Designing a nanobody against a putative addiction module antidote protein

A helical tyrosine sits at the heart of this binding site, with hydrophobic side chains around it and several glutamates nearby. It belongs to our target, a putative addiction module antidote protein from Pseudomonadota, and the binder is a 120-residue nanobody. All structures and outcomes here are computed rather than measured, so real binding may differ.

Target sequence: MKKEKFSRLDPAEFLETEEEMRLYLQITLEENGIKSFQRALGTVARARGMNELAEKTGLGRQNLYKALTEEANPKIETISKVVEALGMKLTVSA

Starting nanobody: QVQLQESGGGLVQAGGSLRLSCAASGSTSSIFEMGWYRQAPGKEREFVAGINRVGRTYYADSVKGRFTISRDNDTVYLQMNSLKPEDTAVYYCAALVVTLTGDDDFVKYWGQGTQVTVSS

In silico complex, binder last:
Amino acid sequence: MKKEKFSRLDPAEFLETEEEMRLYLQITLEENGIKSFQRALGTVARARGMNELAEKTGLGRQNLYKALTEEANPKIETISKVVEALGMKLTVSA
Amino acid sequence: QVQLQESGGGLVQAGGSLRLSCAASGSTSSIFEMGWYRQAPGKEREFVAGINRVGRTYYADSVKGRFTISRDNDTVYLQMNSLKPEDTAVYYCAALVVTLTGDDDFVKYWGQGTQVTVSS
């Protein structure tokens, strides 16, 4: 079975509702770990609207772009603010 | 990683119905959306219908009102009613899987396909 990139579809077409964004983030964190989750937050932020997210978090757009990459080391408080601005909560479960 | 197995294809007269099934196995927790594409001889593969894990459905204009996609856990069904000769094609199940390798947010896996033939 061959993998094939879905190159003609904009990721934003799959991430239109908050429920879809939450599912994407949840799968990413569970399957690919925290650094992948950081990048996925960036994907969701761009799909939702970076200006709106910057206003809600109180962070500059440039700071958000830099913070939401796999290579970044943002504070957990920064991640928490982004998650809450997206209408979600960080939780732990067994 | 993800394996897809289609079933339910066959020969049917125009106006008839068929129900396709696609069972996913392997790393199915990463699946964001499943759906169907089709390819007629000499044509490019085209989207038919899709359903994501939160229940939102999508249909190509050519099948709206005639085809219904549904999902039960890791199995997706395509109910095809009022079939036309133009629906004749190999139908492929596809799964859109969350990935974070390289620049891609998603990768697509394909089944082997199942033939649907609609006769006049």
């Amino acid at each position: 079975m061959k993998k094939e990139k879905f190159s003609r579809l904009d990721p934003a077409e799959f991430l239109e509702t908050e429920e879809e964004m939450r599912l994407y983030l949840q799968i990413t964190l569970e399957e690919n770990g925290i650094k992948s989750f950081q990048r996925a937050l960036g994907t969701v932020a761009r799909a939702r609207g970076m200006n709106e997210l910057a206003e809600k978090t109180g962070l500059g757009r440039q700071n958000l772009y830099k913070a939401l990459t796999e290579e970044a080391n943002p504070k957990i408080e920064t991640i928490s603010k982004v998650v809450e601005a997206l209408g979600m909560k960080l939780t732990v479960s067994a | 990683q993800v394996q897809l197995q289609e079933s339910g294809g066959g020969l049917v007269q125009a106006g008839g119905s068929l129900r396709l099934s696609c069972a996913a196995s392997g790393s199915t927790s990463s699946i964001f959306e499943m759906g169907w594409y089709r390819q007629a001889p000499g044509k490019e593969r085209e989207f038919v219908a899709g359903i994501n894990r939160v229940g939102r459905t999508y249909y190509a204009d050519s099948v709206k009102g005639r085809f219904t996609i549904s999902r039960d856990n890791d199995t997706v069904y395509l109910q095809m009613n009022s079939l036309k000769p133009e629906d004749t094609a190999v139908y492929y199940c596809a799964a859109l899987v969350v990935t974070l390798t390289g620049d891609d947010d998603f990768v697509k896996y394909w089944g082997q396909g199942t033939q649907v033939t609609v006769s006049s």

Numbering runs sequentially along each chain, without an antibody scheme. The target's tyrosine, Y24, initially meets binder F32 in the CDR1 loop and V98, D105 and F106 in CDR3. From CDR2, binder R56 pairs with target E16 and E20. Each candidate modifies the parent sequence, meaning the best design so far.

1. How does the S30->L + K108->S variant bind compared with the parent sequence? Result: It is predicted to bind about as well, so the parent stays. In CDR1, L30 rests against target E31, which serine only grazed. Binder position 108 trades a backbone hydrogen bond with target E4 for packing on target F6 as the pose shifts, and the exchanges may cancel out.

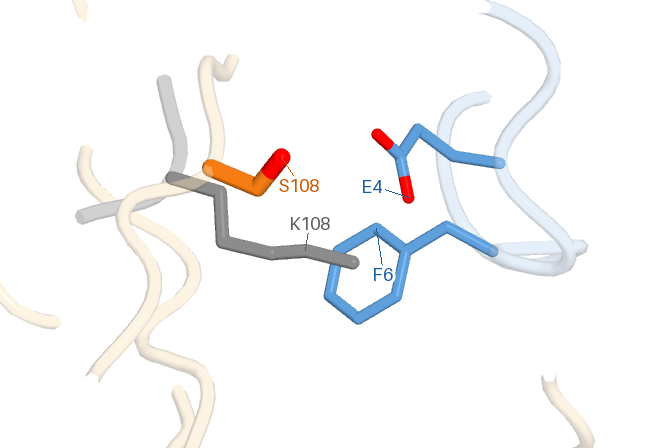
K108->S near target E4 and F6, with the old side chain gray, the new one orange and target residues blue. These views use one predicted model apiece and draw its polar contacts as dashes; some don't hold up in repeat predictions, and the text doesn't count them.

2. Would S29->F + R56->N + V98->Y bind less well than the parent sequence? Result: Yes, far less well in the prediction, and it is dropped. The model cannot place it reliably. Possible causes are losing S29's hydrogen bond to target E31, losing R56's salt bridges, or crowding target Y24 and I27 with a tyrosine.

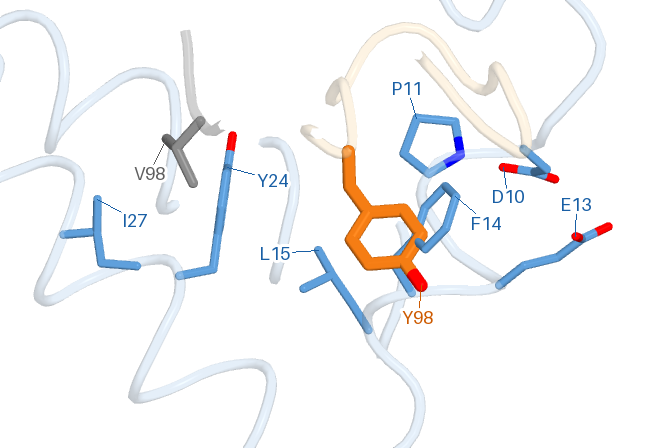
V98->Y laid onto the parent's pose, near target F14, Y24 and I27.

3. What happens to binding when the nanobody carries F32->I + Y58->I? Result: Predicted binding deteriorates sharply, so the parent stays. No dependable pose emerges. In the parent, Y58 hardly reaches the target, whereas F32 lies against target F14, L15, E20, L23 and Y24, making its ring the likelier loss.

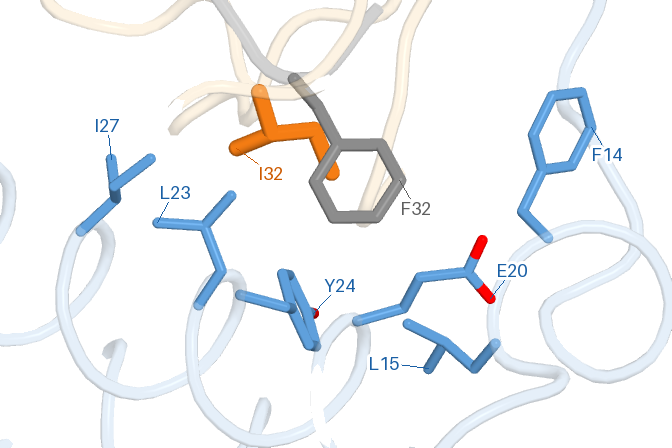
F32->I among target F14, L15, L23 and Y24.

4. How does L100->F + D103->R + D105->S compare with the parent sequence? Result: It is predicted to bind more tightly and becomes the parent. The pose shifts, with CDR3's F100 meeting target T28, E31 and N32, where leucine met T28, S36 and R39. S105 gives up aspartate's bonds to target Y24, R39 and T43 and rests on target R8, while binder D104 takes over bonding to Y24. R103 lands near the similarly charged target R8, so its contacts do not explain the gain.

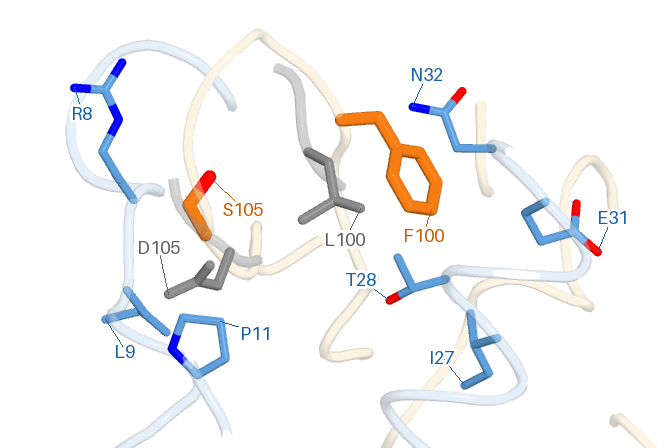
L100->F + D105->S with target R8, T28, E31 and N32.

5. Would Y58->K + Y109->R bind less well than the parent sequence? Result: No, it is expected to bind better, and both substitutions carry forward. In CDR2, K58 replaces a hydrogen bond to target E20 with a salt bridge to target E16 and a hydrogen bond to target E13's backbone. Positive charge plausibly suits this acidic patch. Binder position 109 has no lasting contact before or after.

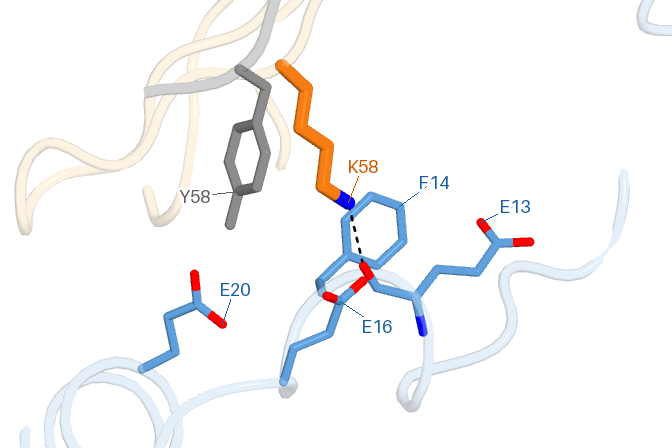
Y58->K beside target E13, E16 and E20.

6. What happens to binding with R53->G + V107->K? Result: Predicted binding improves, making this the parent. Binder position 53 largely lets go of target L23, and position 107 still only brushes target L9. These contacts do not explain the gain.

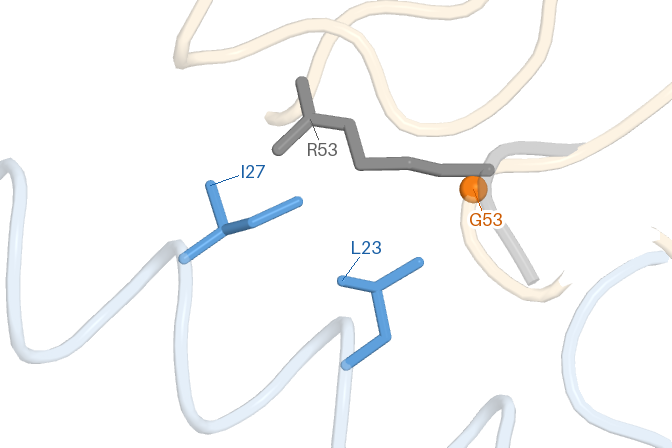
R53->G near target L23 and I27.

7. How does F32->L + S105->E bind compared with the parent sequence? Result: Much more weakly, the model predicts, so neither is kept. Of F32's broad hydrophobic footprint, leucine retains only target L23. E105 gains hydrogen bonds to target Y24 and T43 and a salt bridge to target R39, which apparently cannot compensate and may carry costs of their own.

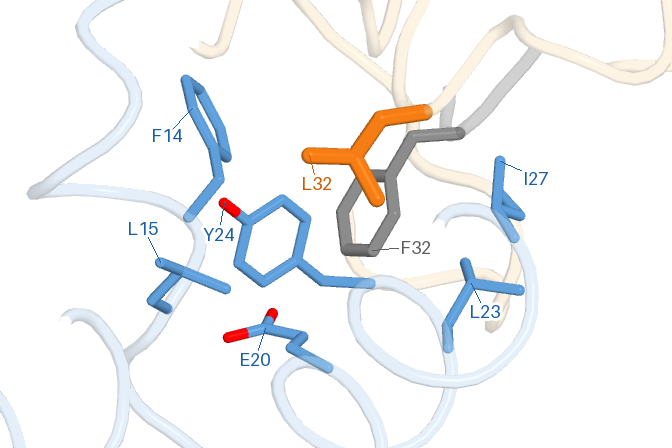
F32->L with target F14, L15, L23 and Y24.

8. Would F32->M + K58->F bind less well than the parent sequence? Result: Yes, predicted binding is far weaker, and the parent stands. The pose is too uncertain to read. Flexible methionine may be a poor stand-in for a flat ring, and F58 cannot form lysine's salt bridge with target E16.

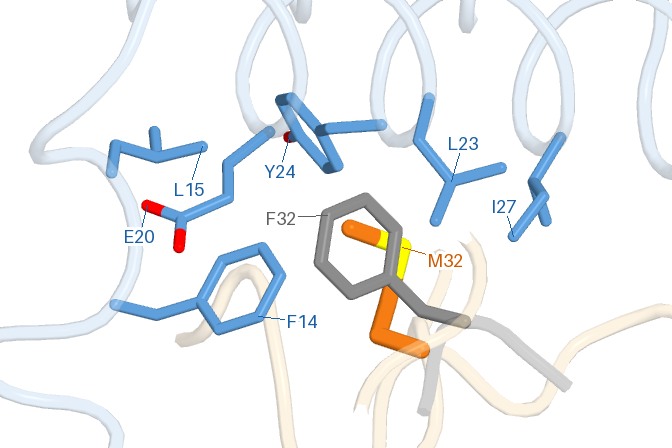
F32->M near target L15, E20, L23 and Y24.

9. What happens to binding with F32->Q + F106->M? Result: It is expected to deteriorate greatly, so the candidate is set aside. Polar Q32 packs against target L23 alone, while M106 keeps target P11 and Y24 but loses F14. Removing both rings probably leaves the hydrophobic patch poorly covered.

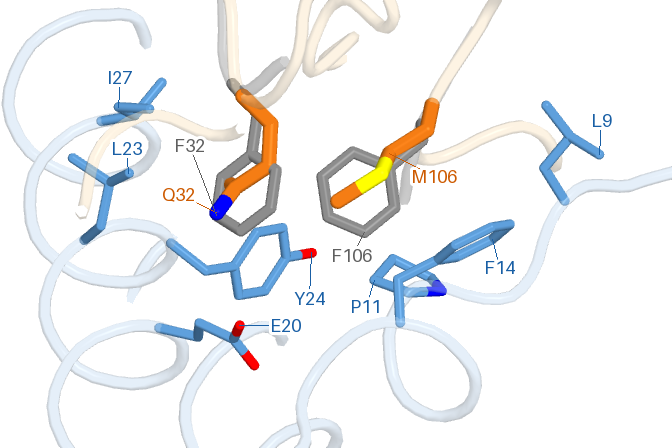
F32->Q + F106->M around target P11, F14, L23 and Y24.

10. How does D104->S + K108->N compare with the parent sequence? Result: It is predicted to bind more tightly and becomes the parent. Binder position 104 exchanges a salt bridge with target R8 for a backbone hydrogen bond to target R39, and position 108 eases off target L9. Binder F32 now reaches target I27, while V98 gains packing on target T28 and a backbone hydrogen bond to target N32. The benefit may come from better seating of the loops.

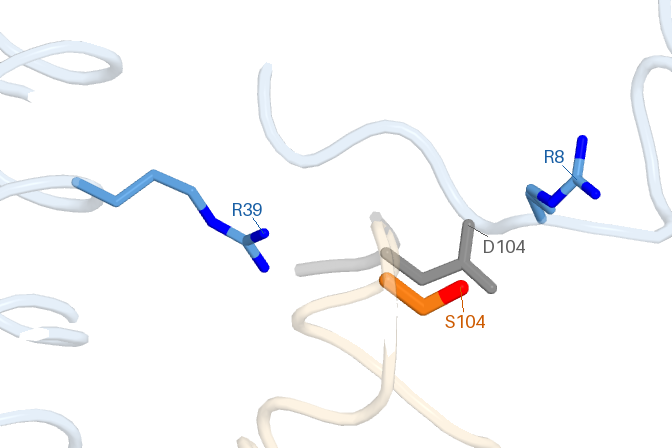
D104->S with target R8 and R39.

11. Would V54->F + R103->D bind less well than the parent sequence? Result: Yes, much less well by prediction, so it is dropped. F54 adds target R22 to valine's contacts with E19 and L23, but binder N52 loses its bond to target E20 and R56 its bridge to target E16. The bulky ring may displace CDR2. D103 ends the like-charge encounter with target R8 but only skims target R39.

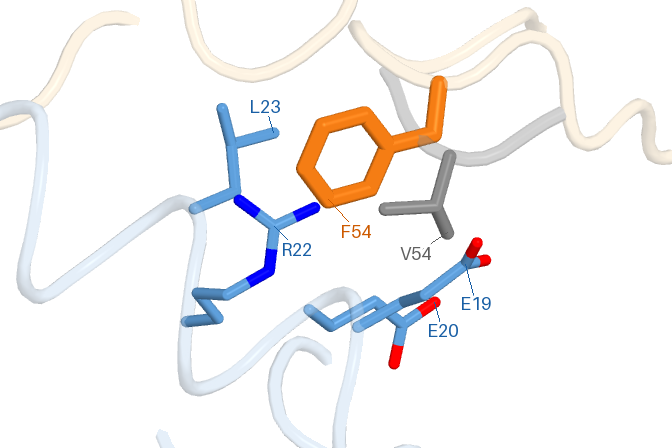
V54->F beside target E19, R22 and L23.

12. What happens to binding with S30->R + N52->S? Result: Computed binding falls steeply, and the parent stays. R30 turns a glancing contact with target E31 into a salt bridge, but the shorter S52 loses the hydrogen bond to target E20. Binder F32 and V98 also lose their hold on target I27 and on T28 and N32, respectively. These losses seem to outweigh the new charge pair.

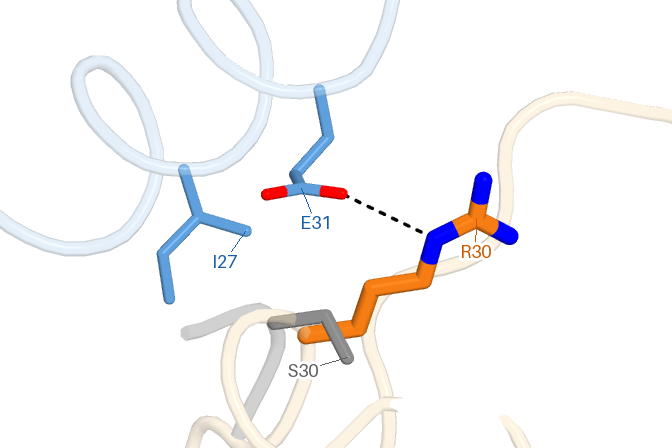
S30->R near target I27 and E31.

13. How does S29->M + E33->V bind compared with the parent sequence? Result: It is predicted to bind far more weakly and is discarded. M29 touches target E31 without serine's hydrogen bond. V33 packs against target L9 and F14, where glutamate made little contact, but binder L96 loses target F14. The added hydrophobic groups may disturb the existing fit.

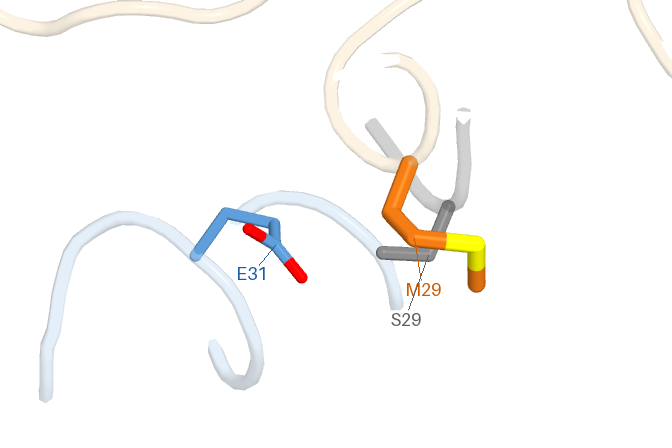
S29->M beside target E31.

14. Would G53->K + R103->D bind less well than the parent sequence? Result: Yes, modelled binding is weaker, so the parent remains. Like glycine, K53 scarcely meets target L23, and D103 leaves target R8 to graze R39. Binder V98 and F100 lose their backbone hydrogen bonds to target N32, suggesting a less settled CDR3.

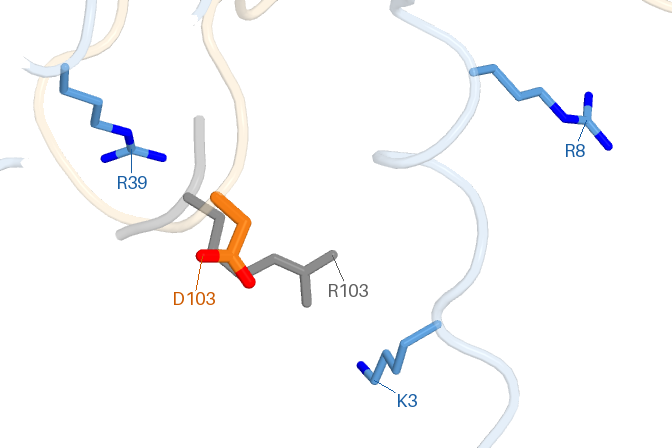
R103->D with target K3, R8 and R39.

15. What happens to binding with R56->L + V98->M? Result: Predicted binding drops heavily, and neither is kept. There is no trustworthy pose to inspect. Leucine cannot reproduce R56's salt bridges to target E16 and E20, and methionine may be too long for valine's place against target Y24, I27 and T28.

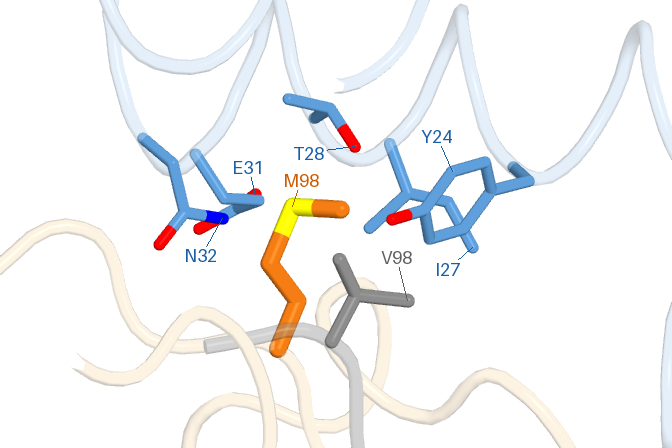
V98->M laid onto the parent's pose, near target Y24, I27, T28 and N32.

16. How does S104->D + S105->L compare with the parent sequence? Result: It is expected to bind much more weakly, so the parent stays. D104 loses the backbone bond to target R39. L105 packs against target P11, Y24 and T43 but lacks serine's hydrogen bond to Y24. Binder V98 also loses target T28 and N32, so the disturbance appears to spread along CDR3.

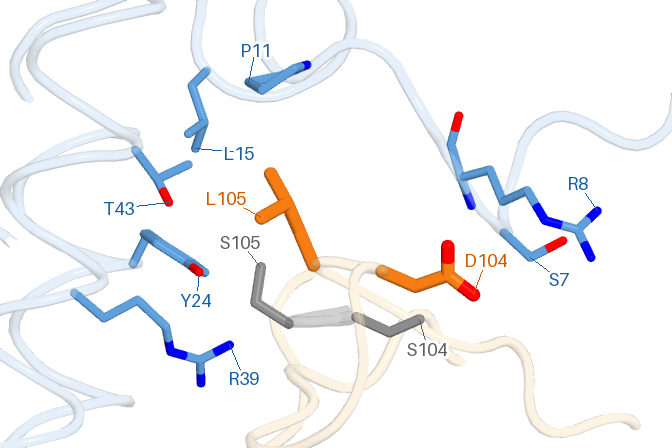
S104->D + S105->L near target P11, Y24, R39 and T43.

17. Would F100->Q + S104->Q bind less well than the parent sequence? Result: Yes, predicted binding weakens, and the candidate is dropped. Where F100 spanned target T28, N32, S36 and R39, glutamine packs only against N32. Q104 rests on target R8 instead of bonding to R39. Either loss could loosen CDR3.

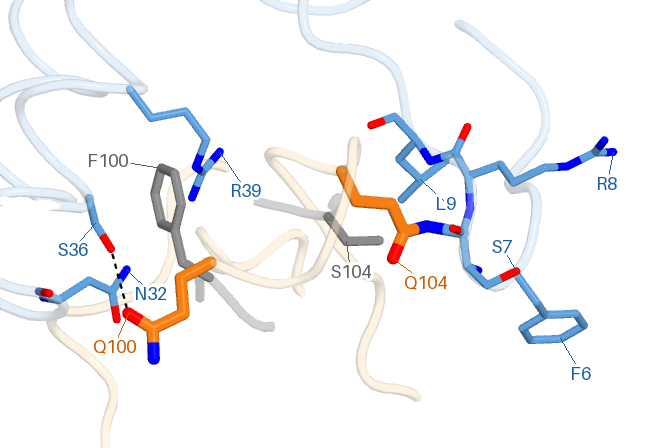
F100->Q + S104->Q with target R8, N32, S36 and R39.

The best design overall is candidate 10, predicted to bind far better than the starting nanobody. It carries R53->G + Y58->K + L100->F + D103->R + D104->S + D105->S + V107->K + K108->N + Y109->R.

Final sequence: QVQLQESGGGLVQAGGSLRLSCAASGSTSSIFEMGWYRQAPGKEREFVAGINGVGRTKYADSVKGRFTISRDNDTVYLQMNSLKPEDTAVYYCAALVVTFTGRSSFKNRWGQGTQVTVSS

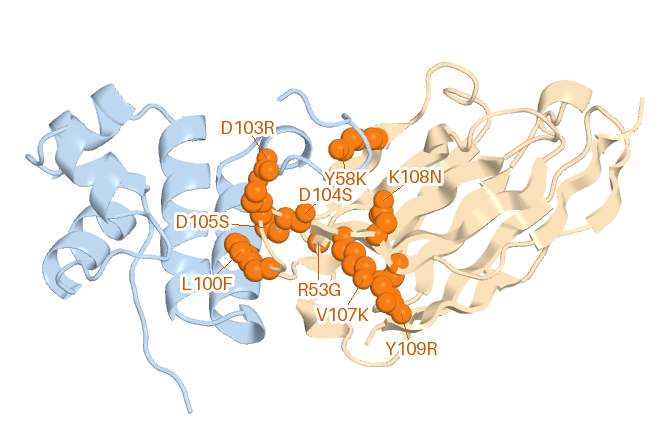
The final complex, with the target pale blue, the binder pale orange and side chains that differ from the start as orange spheres.

What does this target want? Substitutions always come in groups here, so individual preferences are inferences. The predictions favor aromatic rings at binder positions 32 and 106, covering the hydrophobic surface around target Y24, with compact V98 and broad F100 extending the interface toward target N32. Every candidate replacing F32 fares far worse.

Around that core, the predictions favor positive charge at binder positions 56 and 58 near the target's glutamates, and hydrogen bonds from binder S29 and N52 to target E31 and E20, respectively. In CDR3, they favor small polar residues at 104 and 105, bonding to target R39 and Y24. They argue against acidic residues at binder positions 103 to 105, extra bulk at 54 or 98, and new peripheral contacts gained at the expense of the central packing and hydrogen bonds.